# Fitting a nanobody to a winged helix-turn-helix protein

The site on this winged helix-turn-helix domain-containing protein poses a mixed chemical problem. Its helices present tyrosine rings and a leucine among polar and positively charged side chains, with a loop alongside. A binder has to cover the greasy surfaces without leaving buried polar groups short of partners.

Target sequence: MEFIKPRRKITYKERIQQIGELLNKYGEVSQIDLFKKWQITPHYIRTLLLYAKQVYTYAEYDEENGVLYIPERKQKGEASNE

Starting nanobody (VHH): QVQLQESGGGLVMTGGSLRLSCAVSGRTSSIFFMAWFRQAPGKEREFVSGMLWGGDYSYSADSVKDRFTISRDKTKNTVYLQMNSLKPEDTAVYYCAALGLDASGPADDPETYYYWGQGTQVTVSS

Backbone model:
Amino acid sequence: MEFIKPRRKITYKERIQQIGELLNKYGEVSQIDLFKKWQITPHYIRTLLLYAKQVYTYAEYDEENGVLYIPERKQKGEASNE
Amino acid sequence: QVQLQESGGGLVMTGGSLRLSCAVSGRTSSIFFMAWFRQAPGKEREFVSGMLWGGDYSYSADSVKDRFTISRDKTKNTVYLQMNSLKPEDTAVYYCAALGLDASGPADDPETYYYWGQGTQVTVSS
């Protein structure tokens, strides 16, 4: 009997792309969302979110709540995050 | 592809300061995160401090976060580690390391990194 082989590990490039998809779809993406999604460490998540802010220049980072968001979409009506 | 060269190590008294440099050359456009690691005799290589190559985000290990500061000169391909209030337990070989976007794994785990310098010795005496 053979167990299911481990999946290939997700690269930083792939994670940044997924963050962009979540950001554009929901108007924001939080540390909590990414922890639920990936089960990775807080420093790993923080590195990803702060790099994503550099890539997705239309986004801002709320340090108090750990949220990367699109300001224009917040002013027009806050999208549900979950 | 990426070459890293540490310098600035040496002997220093407890309470003293030292500044390490890491010169970065080669395909530097592939780098997104830079880190310093250290290894004391008989111990595993451990994370000291790291920063995003293009940004202002940085973080350090709890044991050094109030004494060591990572930085870079944006006009040079050089990363620094400013070490203040040095203690004998800081004695180690210090390594510069670089991380690209095809890596997978935490940026504070040495097994995540492919590019390493040769190391520079820091010795803190009483």
């Amino acid at each position: 009997m053979e167990f299911i082989k481990p999946r290939r590990k997700i690269t930083y490039k792939e994670r940044i792309q997924q963050i962009g998809e979540l950001l554009n779809k929901y108007g924001e993406v939080s540390q909590i969302d990414l922890f639920k999604k990936w089960q990775i460490t807080p420093h790993y998540i923080r590195t990803l979110l702060l790099y994503a802010k550099q890539v997705y220049t239309y986004a801002e980072y709320d340090e108090e709540n750990g949220v990367l968001y699109i300001p224009e979409r917040k002013q027009k009506g806050e999208a549900s995050n979950e | 592809q990426v070459q890293l060269q540490e310098s600035g190590g040496g002997l220093v008294m407890t309470g003293g300061s030292l500044r390490l440099s890491c010169a970065v050359s080669g395909r530097t456009s592939s780098i997104f995160f830079m880190a310093w690691f250290r290894q004391a005799p008989g111990k595993e290589r451990e994370f000291v401090s790291g920063m995003l190559w293009g940004g202002d985000y940085s973080y350090s290990a709890d044991s050094v976060k109030d004494r060591f500061t990572i930085s870079r000169d944006k006009t040079k391909n050089t990363v620094y580690l400013q070490m203040n209030s040095l203690k004998p337990e800081d004695t180690a070989v210090y390594y510069c390391a670089a991380l690209g976007l095809d890596a997978s794994g935490p940026a504070d785990d040495p097994e995540t990194y492919y590019y390493w310098g040769q190391g520079t010795q820091v010795t803190v005496s009483s």

All structures and binding outcomes here are computed, and none is measured. Residues are numbered sequentially along each chain, without an antibody scheme. The edits fall in the nanobody's binding loops, CDR1, CDR2 and CDR3. Each design is built on the best design so far and compared with it, and its edits carry forward only if it ranks higher.

## 1. G55I

Binder Gly55, in CDR2, only brushes target Gln54. What happens when G55I adds a branched, nonpolar side chain?

Prediction: The design ranks far lower than the start, with no reliable binding pose. Glycine may permit a backbone shape or close approach that isoleucine cannot.

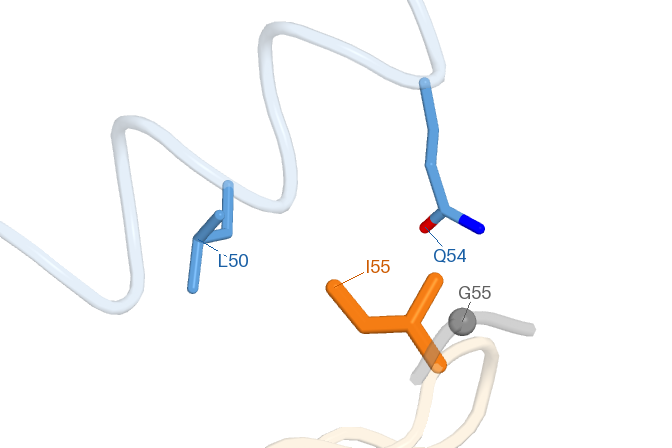
G55I near target Leu50 and Gln54, with the old residue in gray, the new in orange and the target's residues in blue. Throughout, dashed lines are the polar contacts of just the one model drawn; the text counts only contacts that most of the models share.

## 2. L101N/D102Q

In CDR3, binder Leu101 forms backbone-to-backbone hydrogen bonds with target Tyr12 and Lys13 and rests against target Lys13 and Tyr51. Binder Asp102 grazes target Thr11. How does L101N/D102Q fare?

Prediction: It ranks far lower, and its placement on the target is uncertain. Losing leucine's nonpolar surface could be costly, but the effects of the two edits cannot be separated here.

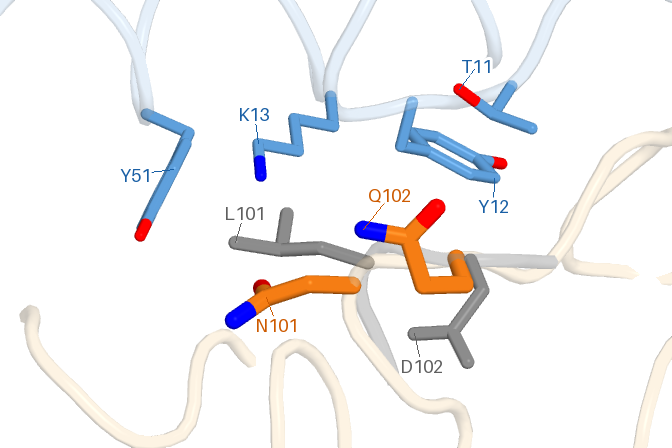
L101N/D102Q laid onto the earlier pose, with target Thr11, Tyr12, Lys13 and Tyr51.

## 3. G55D

With binder Gly55 lying just within reach of target Gln54, what does the short, acidic side chain of G55D do?

Prediction: The result ranks far lower, and no dependable complex emerges. Aspartate and isoleucine differ greatly in polarity, which suggests a problem of space or backbone geometry.

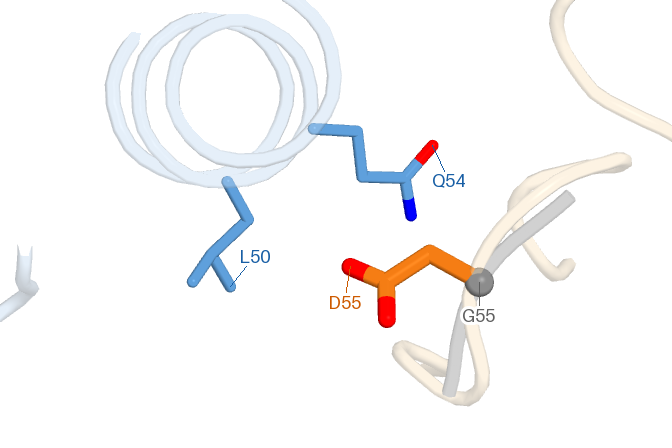
G55D overlaid on the earlier pose, near target Leu50 and Gln54.

## 4. L101Q

Binder Leu101 leans on target Lys13 and Tyr51 while pairing with the target's backbone. Where does L101Q, which introduces a polar amide, leave the design?

Prediction: It ranks far lower and lacks a trustworthy pose. Glutamine offers the same backbone groups, so the loss probably comes from a side chain less suited to the tyrosine ring and lysine's hydrocarbon stem.

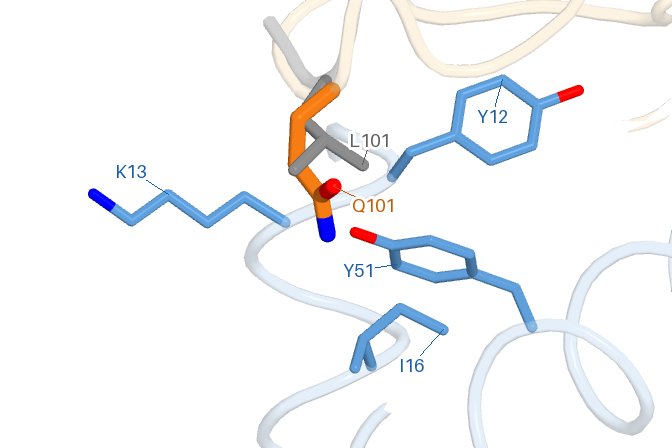
L101Q placed on the earlier pose, among target Tyr12, Lys13, Ile16 and Tyr51.

## 5. L99W

Binder Leu99, in CDR3, sits against target Tyr12. What follows when L99W puts a large aromatic ring system there?

Prediction: This design ranks far lower and cannot be placed with confidence. Tryptophan can stack with tyrosine, but it may be too bulky for the space leucine fills.

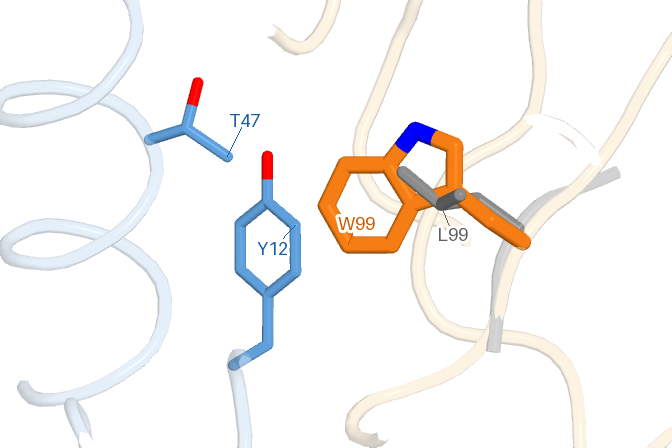
L99W superimposed on the earlier pose, with target Tyr12 and Thr47.

## 6. G55E/Y59K

In CDR2, binder Gly55 skims target Gln54, and binder Tyr59 lies against target His43. How does G55E/Y59K, which charges both positions, compare?

Prediction: The pair ranks far lower, leaving the pose unresolved. Replacing glycine may be enough to explain this, although trading a ring for lysine near target Arg46 could also contribute.

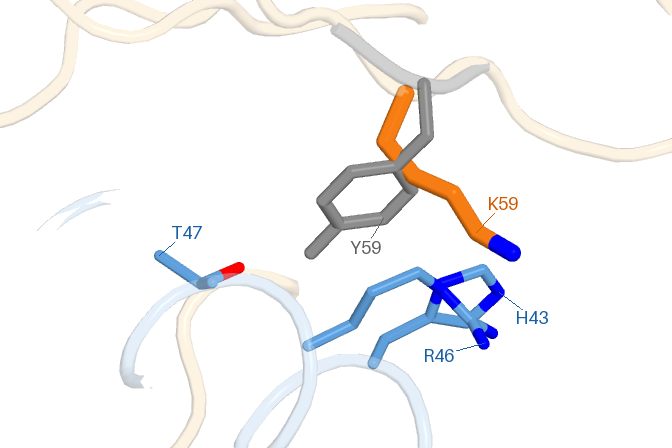
The Y59K edit on the earlier pose, with target His43, Arg46 and Thr47.

## 7. D102V

Binder Asp102 has only a glancing contact with target Thr11. What is the effect of making it nonpolar with D102V?

Prediction: Valine ranks far lower and gives no reliable pose. So faint a contact does not explain the drop. Aspartate may instead help CDR3 hold its shape.

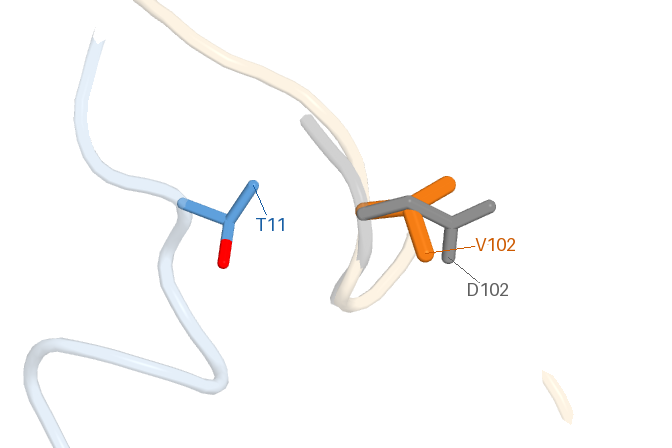
D102V laid onto the earlier pose, beside target Thr11.

## 8. L101M

Binder Leu101 nestles against target Lys13 and Tyr51. How does L101M, which stays nonpolar but removes the branch, rank?

Prediction: It ranks far lower, with an uncertain binding arrangement. Taken with glutamine, this suggests that the position depends on leucine's shape and that greasiness alone is insufficient.

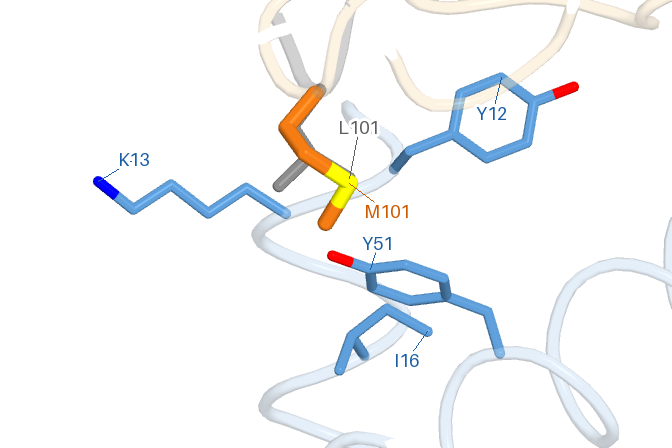
L101M with target Tyr12, Lys13, Ile16 and Tyr51.

## 9. S104P

Binder Ser104, in CDR3, touches Lys9 in the target's loop. What happens when S104P removes the hydroxyl and constrains the backbone?

Prediction: The design ranks higher and becomes the best design so far. Pro104 keeps the contact with target Lys9. Binder Ala103 now packs against target Tyr12, binder Leu52 reaches target Thr47, and binder Tyr57 hydrogen-bonds to target His43, while binder Gly105 loses its backbone hydrogen bond to target Tyr44. Proline may steady a loop shape that fits the site.

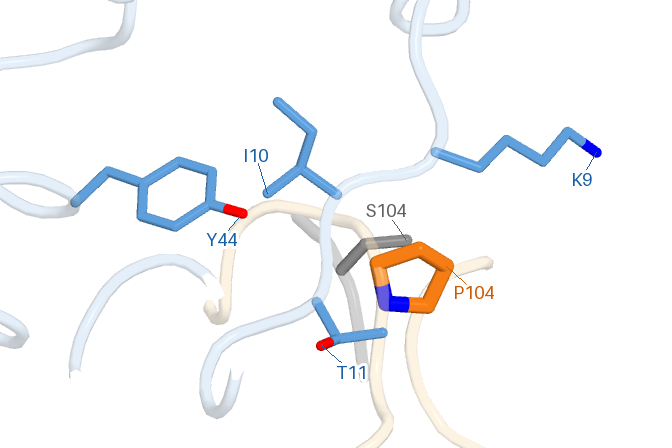
S104P with target Lys9, Ile10, Thr11 and Tyr44.

## 10. A103D

Binder Ala103 rests on target Tyr12, and their backbones are hydrogen-bonded. What does A103D do in the design carrying Pro104?

Prediction: It ranks far lower, and the complex is poorly defined. A larger, charged group probably fits badly against the tyrosine, where it would have to shed water.

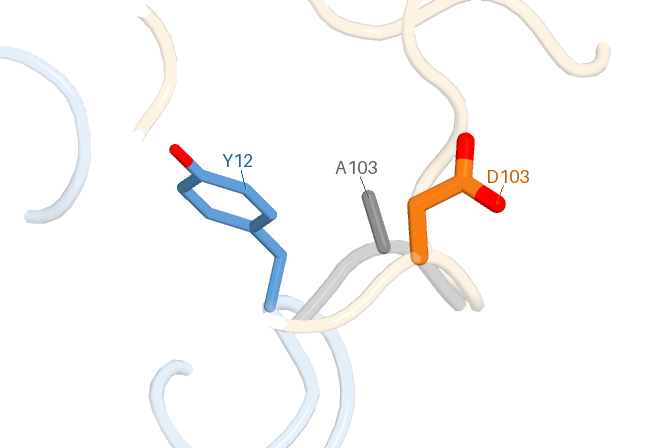
A103D beside target Tyr12.

## 11. P104T

Binder Pro104 lies against target Lys9. How does P104T, which brings back a hydroxyl on a branched side chain, fare?

Prediction: Threonine ranks far lower, without a dependable pose. Serine supports a pose without proline's ring, so lost rigidity is unlikely to be the whole reason. Branching next to the backbone may distort the loop.

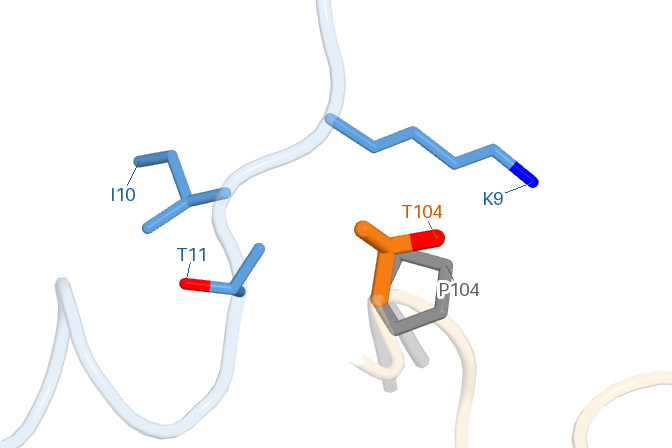
P104T with target Lys9, Ile10 and Thr11.

## 12. A103G

Binder Ala103 meets target Tyr12 through both packing and backbone pairing. What follows when A103G removes its methyl group?

Prediction: The design ranks far lower, and its position is unclear. Glycine probably gives up packing and loosens the loop. Together with aspartate, it points to a need for a small, nonpolar side chain.

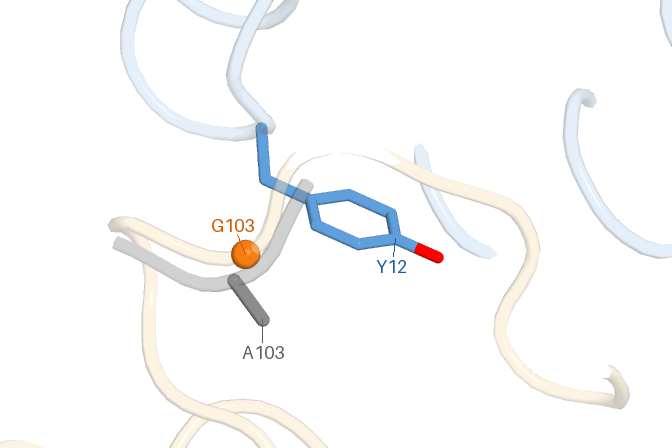
A103G next to target Tyr12.

## 13. G100R

Binder Gly100, in CDR3, makes no lasting contact with the target. Where does G100R, with its long, positive side chain, rank?

Prediction: It ranks far lower and yields no credible pose. Contacts offer no explanation, though arginine might crowd the loop or alter its bend.

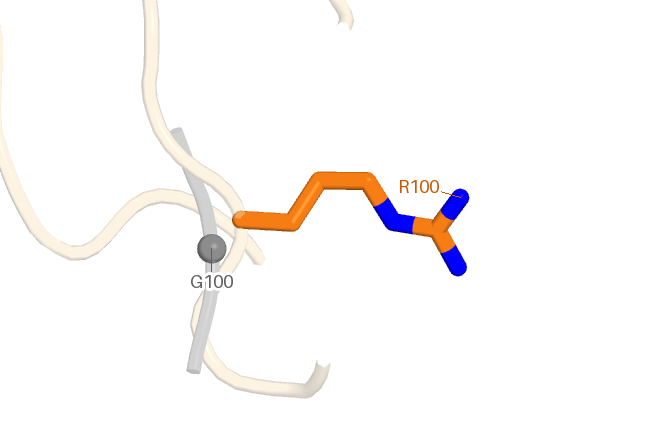
G100R on the earlier pose, with no target residue close enough to draw.

## 14. D102G

Binder Asp102 lightly touches target Thr11. What happens when D102G removes the side chain altogether?

Prediction: Glycine ranks far lower, and the binder cannot be reliably placed. Since valine also loses, aspartate itself may support the loop, although its target contact does not show how.

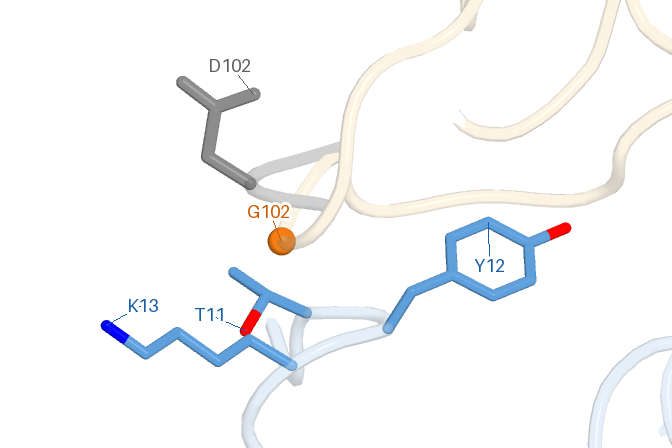
D102G overlaid on the earlier pose, with target Thr11, Tyr12 and Lys13.

## 15. A107P

The backbone of binder Ala107, in CDR3, hydrogen-bonds to target Tyr12. How does A107P, which closes a ring onto the backbone nitrogen, compare?

Prediction: It ranks higher, so A107P joins S104P in the best design so far. Pro107 trades that hydrogen bond for packing against target Tyr44 and Thr47, and binder Gly105 regains its bond to target Tyr44. Binder Phe32 and Leu52 lose contact with target Thr47, and binder Tyr57 loses its bond to target His43. The new packing and a stiffer loop plausibly outweigh these losses.

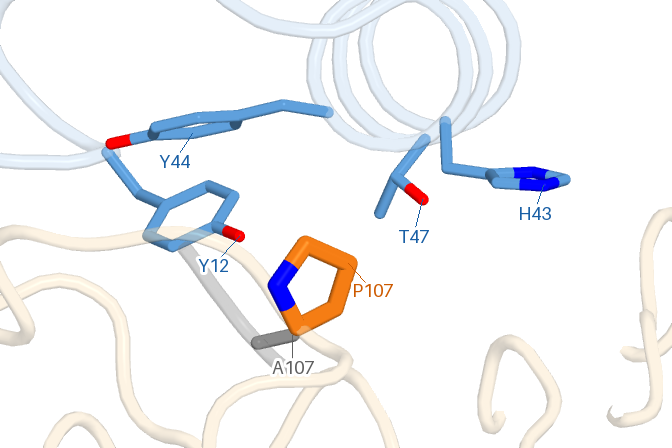
A107P with target Tyr12, His43, Tyr44 and Thr47.

## 16. S30N/Y59F

Binder Ser30, in CDR1, has no persistent target contact, while binder Tyr59 rests against target His43. What does S30N/Y59F do?

Prediction: The pair ranks higher, and both edits carry forward. Asn30 likewise forms no lasting contact, and Phe59 stays against target His43, suggesting that the hydroxyl is dispensable. The unchanged contacts do not explain the gain, and neither edit can be credited alone.

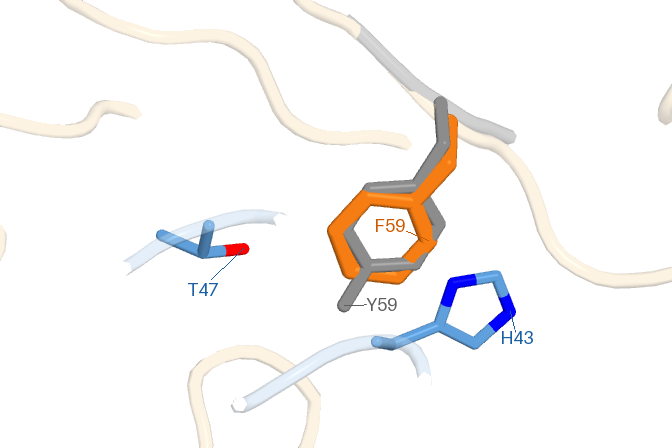
The Y59F edit with target His43 and Thr47.

## 17. Y57W/P107R

Binder Tyr57, in CDR2, spans target Arg46, Thr47 and Leu50, and binder Pro107 meets target Tyr44 and Thr47. How does enlarging both with Y57W/P107R turn out?

Prediction: The design ranks far lower, with no convincing pose. Tryptophan may crowd the helix, or arginine may sacrifice proline's compact fit. Either or both could be responsible.

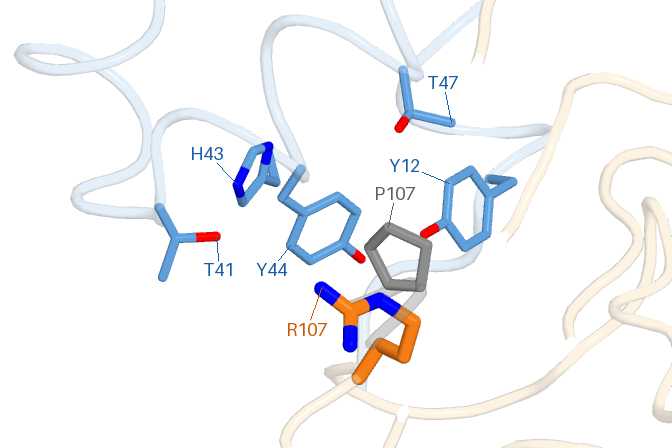
The P107R edit on the earlier pose, with target Tyr12, Thr41, His43, Tyr44 and Thr47.

## 18. G54M/P104S

Binder Gly54, in CDR2, grazes target Gln54, and binder Pro104 contacts target Lys9. What comes of G54M/P104S, which adds a methionine and restores the original serine?

Prediction: It ranks about the same, so neither edit is kept. Met54 only brushes target Tyr51 and Gln54, and Ser104 still meets target Lys9. Binder Phe32 and Leu52 gain packing against target Thr47 as binder Pro107 loses it, and binder Leu101 now packs against target Tyr12. Methionine may offset the loss of Pro104, or that proline may matter less once Pro107 is present.

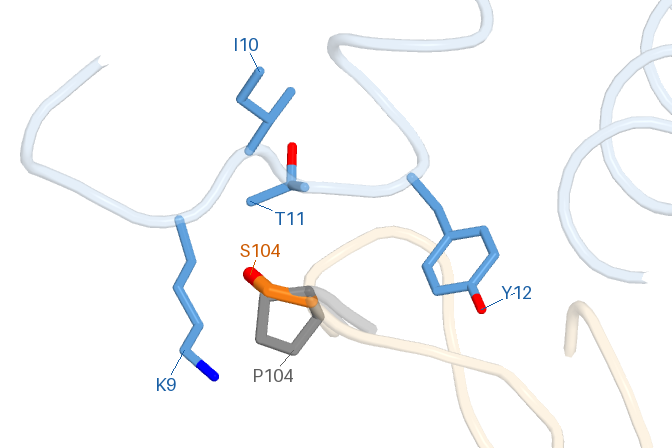
The P104S edit with target Lys9, Ile10, Thr11 and Tyr12.

## 19. L52T

Binder Leu52, in CDR2, sits against target Leu50 and Tyr51. How does the shorter, more polar side chain of L52T fare?

Prediction: This design ranks far lower. Thr52 loses both partners and merely skims target Thr47. Binder Asp56 gains packing and hydrogen bonding with target Gln54, and binder Phe32 picks up target Thr47 as binder Pro107 loses it. These gains apparently cannot make up for uncovering the nonpolar patch.

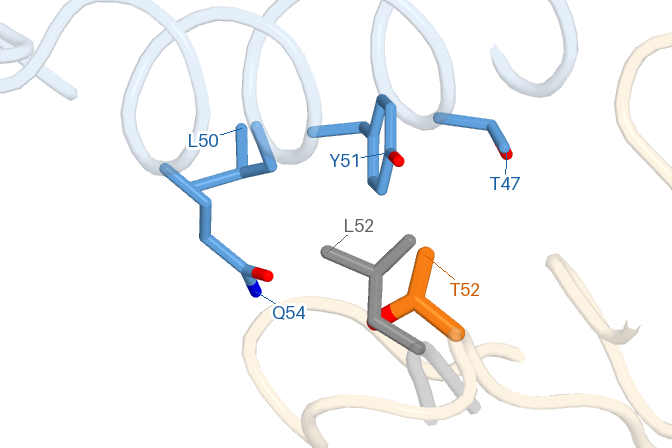
L52T with target Thr47, Leu50, Tyr51 and Gln54.

## The resulting design

The best design overall is design 16, carrying S30N/Y59F/S104P/A107P. It ranks far higher than the start, and its interface is predicted with confidence.

Final sequence: QVQLQESGGGLVMTGGSLRLSCAVSGRTSNIFFMAWFRQAPGKEREFVSGMLWGGDYSFSADSVKDRFTISRDKTKNTVYLQMNSLKPEDTAVYYCAALGLDAPGPPDDPETYYYWGQGTQVTVSS

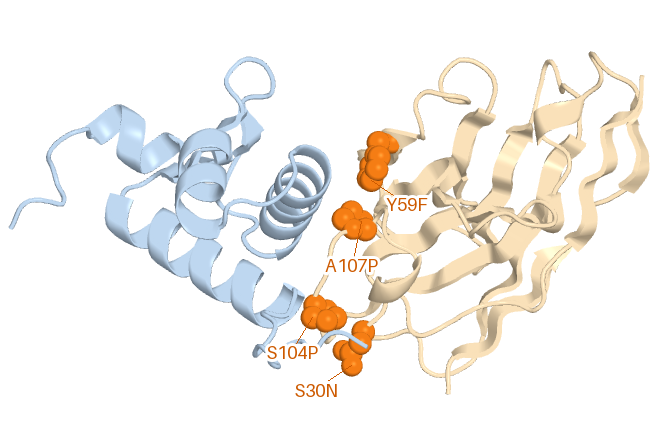
The whole final complex, with the target pale blue, the binder pale orange and the side chains that differ from the start as orange spheres.

## What this target wants from a binder

The predictions favor a CDR3 that presents its backbone to the target. Binder Leu101 pairs with the backbone of target Tyr12 and Lys13, binder Ala103 with that of target Tyr12, and binder Gly105 hydrogen-bonds to target Tyr12 and Tyr44. Among the side chains tried, leucine is preferred at binder positions 99 and 101, and alanine at 103. Proline is favored at 107, against target Tyr44 and Thr47, and at 104, though serine remains workable there.

Along the target's helix, the predictions favor nonpolar and aromatic cover: binder Leu52 against target Leu50 and Tyr51, binder Tyr57 across target Arg46, Thr47 and Leu50, and a ring at binder position 59 against target His43. Binder Phe32, Phe33 and Pro106 also pack in the modelled interface, but no edit tests them.

The predictions disfavor polar replacements for binder Leu52, Leu101 or Ala103, extra bulk at Leu99, and even the mild change to methionine at 101. They also favor leaving binder Gly55, Gly100 and Asp102 alone, probably because these residues shape the loops despite having little or no contact with the target.